Scientist: The target is an Xre family transcriptional regulator from Weissella.

Target sequence: MARTWNEITADYRSNANPETMLIVDALTELVVRRIDLGLTQAEVAKRANVPQSTIARIESLNKGLPSLKSLVKYANAVEIDLRLALIPFEDEAKN

Starting binder: DFLEFINNLKDAVTNGDIPKSFTRRDIIRLIFYMKAFGRESDIKDAIELLKAIFKRFPDATEELRKDAEKTGDPLLLDIFEEVAEALDQ

The predicted pose of the binder on its target:
Amino acid sequence: MARTWNEITADYRSNANPETMLIVDALTELVVRRIDLGLTQAEVAKRANVPQSTIARIESLNKGLPSLKSLVKYANAVEIDLRLALIPFEDEAKN
Amino acid sequence: DFLEFINNLKDAVTNGDIPKSFTRRDIIRLIFYMKAFGRESDIKDAIELLKAIFKRFPDATEELRKDAEKTGDPLLLDIFEEVAEALDQ
């Protein structure tokens, strides 16, 4: 059986910076949602009441990671209720 | 090491270890990983990975290209232009 994306990427994901990984995964889902809705960056910006350059900056990652505030605005504009989940680590030694 | 990740994924795509339904979501996620973690020295290997994916999964690639053109997404369109140049030689 073919492996999933998560199975193929597991080693890299476990070693990557966790803040960056969290933001990038969230942004991926938000951009996928925008594309599914057939929306341009300008249309998302209009819904979020921000300049289009703000949406472009969020997606570019050229100026660092977007803030949680920015991600929430983006999410609402693409009809996603962005939530945080707190998942305990397993109670065993970890590498 | 992001370069090792790129090469492992390229090997998986080439060997058929990736599912037949490798989706536009998977391609978009990969693009964002490249933008977030990739270094300038990784760009050539990243393009080779994208070429392999585009060749292996033409349906998902075409869907993404049409979506990028419909929405006018500048990041996706730039990537398709760069990879198309590489595929043409």

Colleague: The structures, and every verdict on whether binding rises, falls or holds, are computed rather than measured.

Scientist: What does I28M/L75T do to the binder?

Colleague: It is predicted to be tolerated. Met28 keeps isoleucine's contact with target Val32 and also reaches Ile35, while position 75 has no steady partner either way. Other contacts come and go without net benefit, so the starting design remains the incumbent.

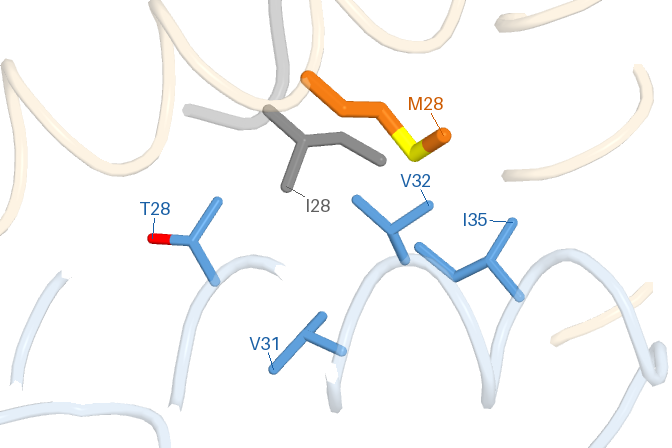
I28M near target Val32 and Ile35, with the old side chain gray, the new one orange and target residues blue. These views use one predicted model apiece and draw its polar contacts as dashes; the description keeps to bonds found in a majority of the models.

Scientist: And P19V, in the loop after the first helix?

Colleague: Binding is expected to stay level. Pro19 rests against target Ala2 and Arg3, whereas valine only grazes Thr4, so that packing seems dispensable. Proline stays.

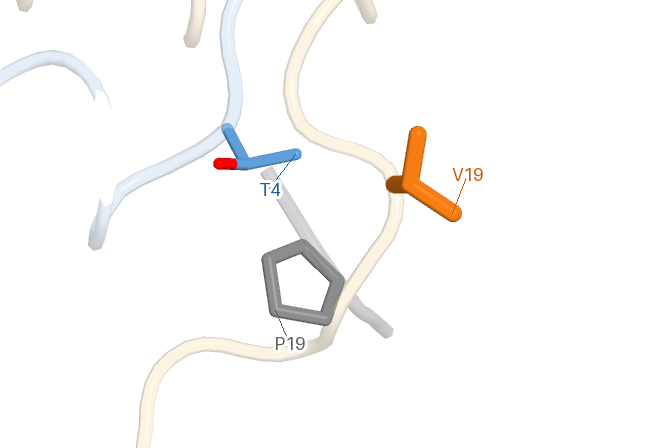
P19V near target Thr4, with the old binder laid onto the new pose.

Scientist: How about K35R, in the second helix?

Colleague: It is predicted to be neutral and is not kept. Lys35 lies against target Ser60 and hydrogen-bonds to its backbone. Arginine bonds to the Glu59 backbone and leans on Leu61, apparently an even trade.

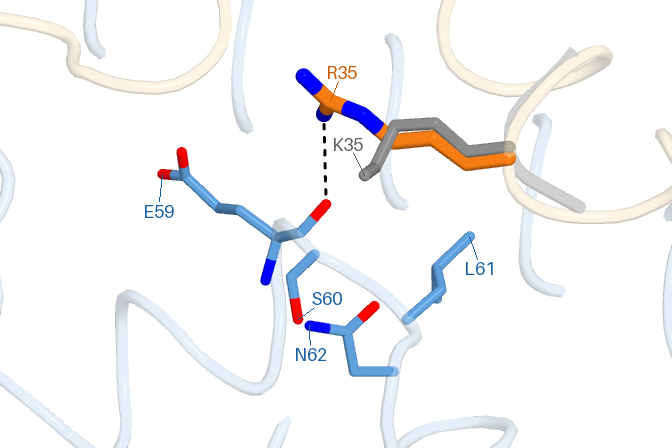
K35R beside target Glu59, Ser60 and Leu61.

Scientist: What about L76F, in the fifth helix?

Colleague: The predictions show no real change. Leu76 brushes target Ile35, and the larger ring settles against Val31. That hydrophobic contact brings no evident gain, so leucine stays.

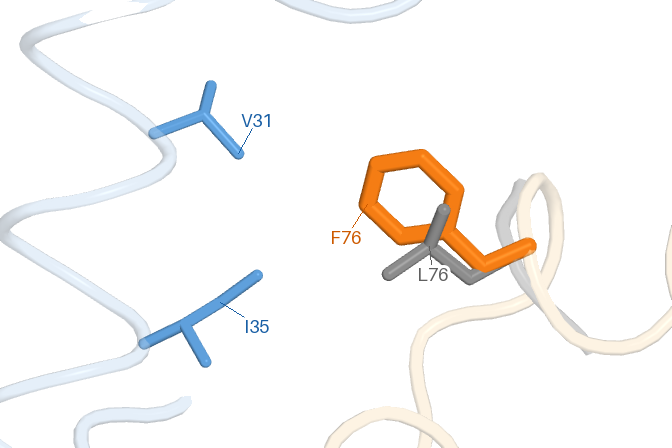
L76F with target Val31 and Ile35.

Scientist: And N8D, in the first helix?

Colleague: That is predicted to boost binding, and it becomes the incumbent. Asn8 has no steady partner, but aspartate forms a salt bridge with target Arg3 and touches Ile8. The neighborhood shifts too: binder Phe5 and Leu9 gain target Ile8, and Val13 gains Trp5, while binder Phe2, Asp17 and Ile18 give up contacts. The new charge pair plausibly reseats this helix.

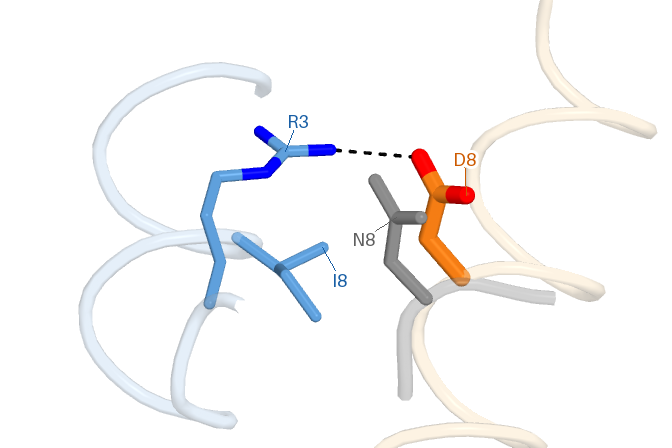
N8D with target Arg3 and Ile8.

Scientist: What happens with F22L/F37I?

Colleague: This mutant is expected to be a weaker binder and is dropped. Leu22 still meets target Trp5, as phenylalanine does. But Phe37 spans target Tyr12, Ala16, Thr20 and Met21, while isoleucine hardly reaches Thr20. That loss looks the likelier cause, though the pair cannot separate the two mutations.

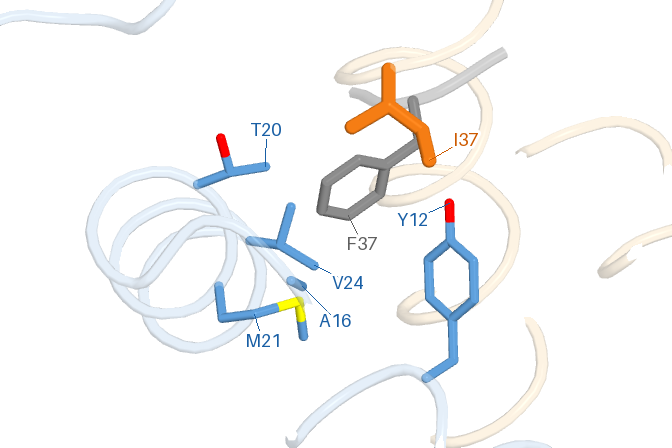
F37I among target Tyr12, Ala16, Thr20 and Met21.

Scientist: And R24K/K35L, both in the second helix?

Colleague: Together they are predicted to be advantageous, so both join N8D in the incumbent. Lys24 preserves arginine's salt bridge to target Asp36. At position 35, lysine, by now resting on target Leu61, gives way to leucine against Ser60. An uncharged side chain may be easier to bury there, but neither mutation can be credited alone.

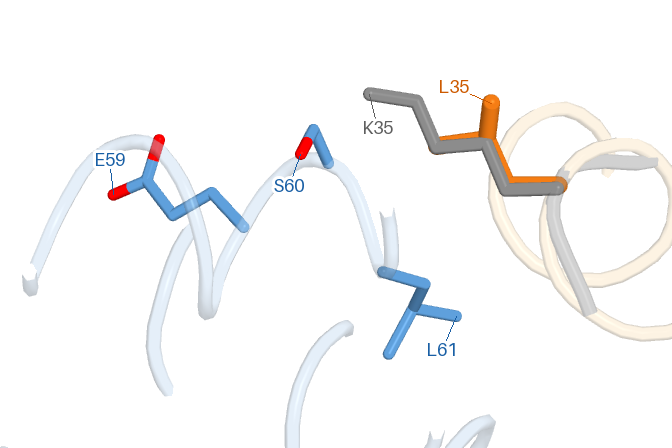
K35L beside target Glu59, Ser60 and Leu61.

Scientist: How does Y33Q/D67E fare?

Colleague: It is predicted to diminish binding, so the incumbent stands. Tyr33 packs against target Tyr12 and Met21 and hydrogen-bonds to Arg13; glutamine merely skims that patch. Glu67 keeps aspartate's contact with target Ile35 but brings its negative charge near Asp36. Lost packing, repulsion or both could be responsible.

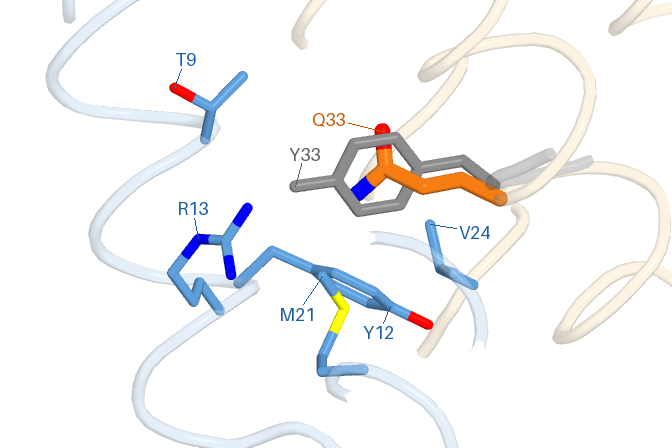
Y33Q near target Tyr12, Arg13 and Met21.

Scientist: What of V13A/E48K?

Colleague: The pair is predicted to be tolerated, but is not adopted. Alanine retains little of valine's contact with target Trp5, though binder Leu49 now meets that ring and may compensate. Position 48 has no lasting target contact with either charge.

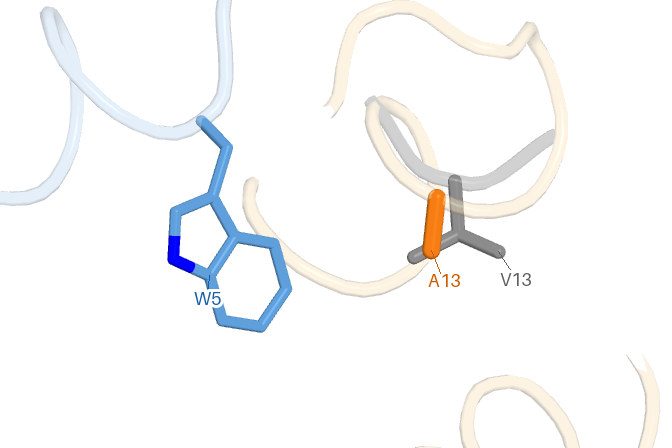
V13A next to target Trp5.

Scientist: And F37I by itself?

Colleague: Expect a weaker binder, the predictions say, so Phe37 stays. Isoleucine holds target Tyr12 but loses Ala16, Thr20 and Met21. This mutation is thus costly without F22L, probably because a short, branched side chain cannot cover what a broad ring does.

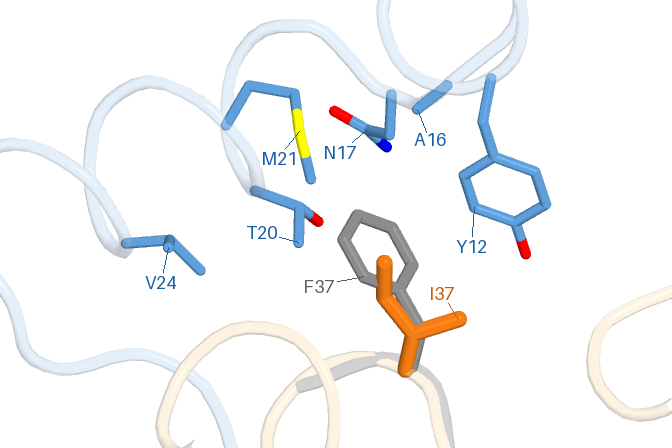
F37I facing target Tyr12, Ala16, Thr20 and Met21.

Scientist: What does F2Y/A36Q do?

Colleague: It is predicted to be damaging and is set aside. Either ring at position 2 only grazes target Tyr12. Gln36 presses on target Thr20 and Val24, which alanine just brushes, while binder Phe37 loses target Ala16. A larger polar residue may crowd its neighbor, though the tyrosine could also contribute.

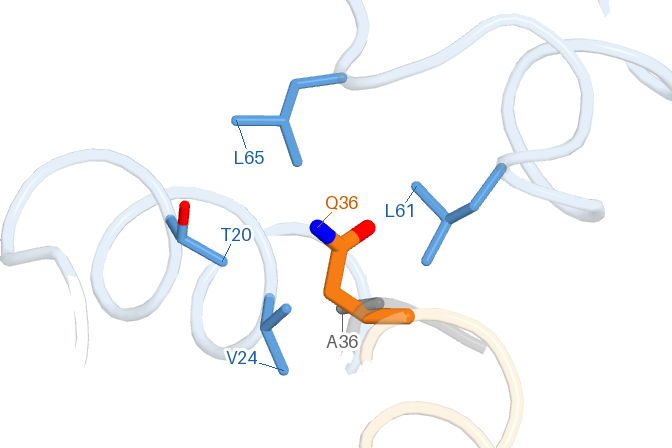
A36Q near target Thr20, Val24 and Leu61.

Scientist: And L9Y, in the first helix?

Colleague: That is predicted to diminish binding sharply, so leucine remains. Leu9 contacts target Trp5 and Ile8, but tyrosine keeps only Trp5. The binder's loop suffers too: Asp17 loses target Thr4 and its backbone hydrogen bond with Trp5, and Ile18 slips off Trp5. The ring seems too bulky for this site.

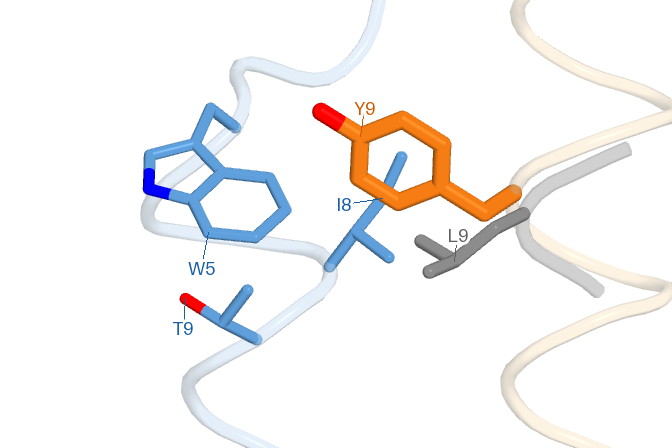
L9Y with target Trp5, Ile8 and Thr9.

Scientist: How about F32L/A46F?

Colleague: Predicted binding is about the same, and the incumbent holds. Phe32 touches target Val24, Leu27, Thr28, Val31 and Glu59, while leucine retains just Leu27 and Thr28. Position 46 has no steady target contact before or after. The contacts don't explain why losing so much packing costs so little.

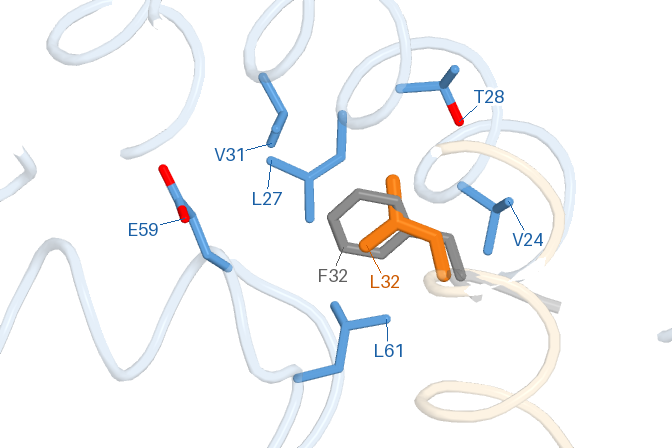
F32L among target Val24, Leu27, Thr28, Val31 and Glu59.

Scientist: And A12G, also a helical position?

Colleague: It is expected to be a far weaker binder and is discarded. Ala12 lightly touches target Arg3, Thr4, Trp5 and Ile8, and glycine holds none of them. Binder Asp17 also loses target Thr4, and Ile53 loses Trp5. The methyl group may fill a snug gap, and glycine's flexibility may loosen the helix.

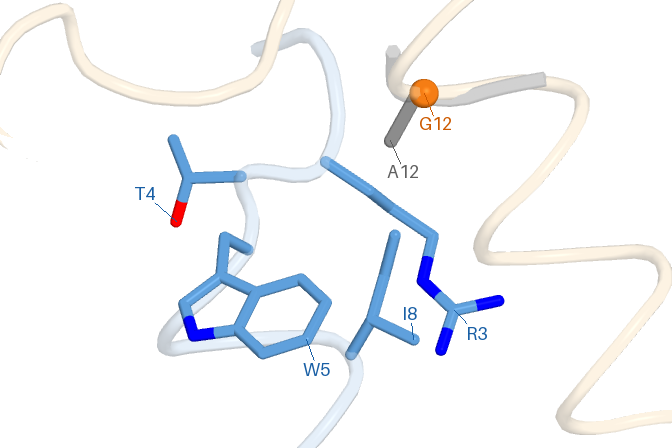
A12G near target Arg3, Thr4, Trp5 and Ile8.

Scientist: What about D8Y?

Colleague: The mutation is predicted to be severely damaging, so aspartate stays. Tyrosine still touches target Ile8, but offers Arg3 a hydrogen bond in place of the salt bridge. The contacts that binder Phe5, Leu9 and Val13 gained with N8D disappear. Since both asparagine and tyrosine do worse, the negative charge probably matters.

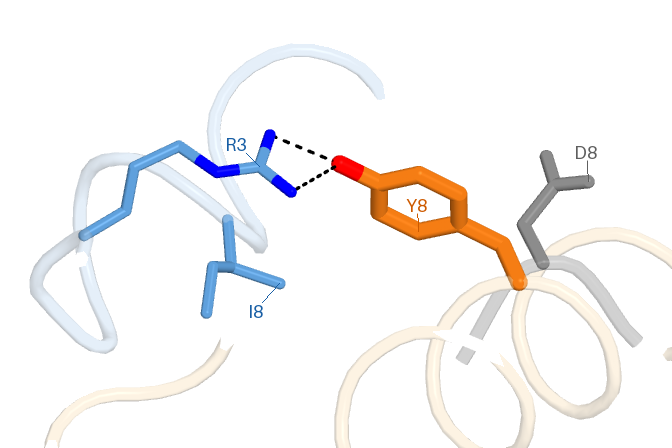
D8Y with target Arg3 and Ile8.

Scientist: And L9R/P74A?

Colleague: A large drop in binding is predicted, and neither is kept. Arg9 stays on target Trp5 and hydrogen-bonds to Thr9, but loses Ile8, as tyrosine does. Ala74 gives up proline's faint touch on target Gln41. A charge in leucine's hydrophobic site is the likelier problem, though the two are not isolated.

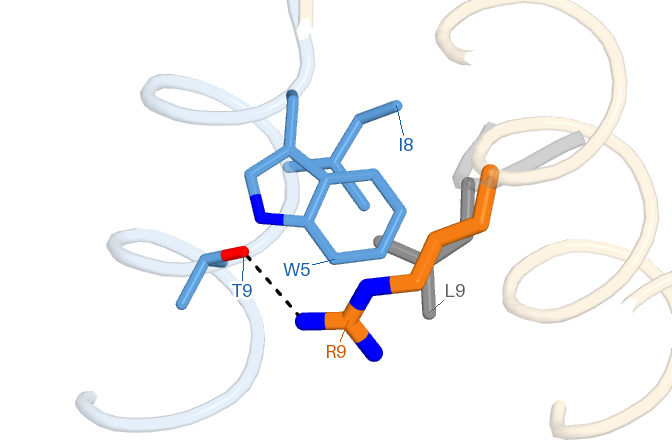
L9R with target Trp5, Ile8 and Thr9.

Scientist: Which design comes out best overall?

Colleague: The one carrying N8D/R24K/K35L. It is expected to be a much stronger binder than the starting design, with a confidently modelled interface.

Its sequence: DFLEFINDLKDAVTNGDIPKSFTKRDIIRLIFYMLAFGRESDIKDAIELLKAIFKRFPDATEELRKDAEKTGDPLLLDIFEEVAEALDQ

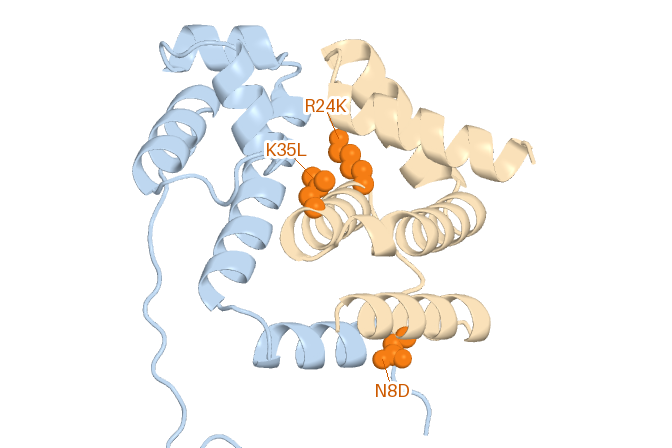
The final complex, with the target pale blue, the binder pale orange and side chains that differ from the start as orange spheres.

Scientist: So what does this target want from a binder?

Colleague: The predictions favor a close hydrophobic fit around target Trp5 and Ile8, with leucine at binder position 9 and alanine at 12, plus aspartate at 8 to pair with target Arg3. They favor aromatic rings at binder positions 33 and 37 over target Tyr12 and Met21, with the clearest evidence for Phe37. Binder Lys24, facing target Asp36, and Leu35, against Ser60, are favored as a pair. Binder positions 19, 28, 32 and 76 look more forgiving.

They argue against tyrosine at 8 or 9, glycine at 12 and isoleucine at 37. Less certainly, since these come from paired mutations, they disfavor arginine at 9, glutamine at 33 or 36, and glutamate at 67 near target Asp36.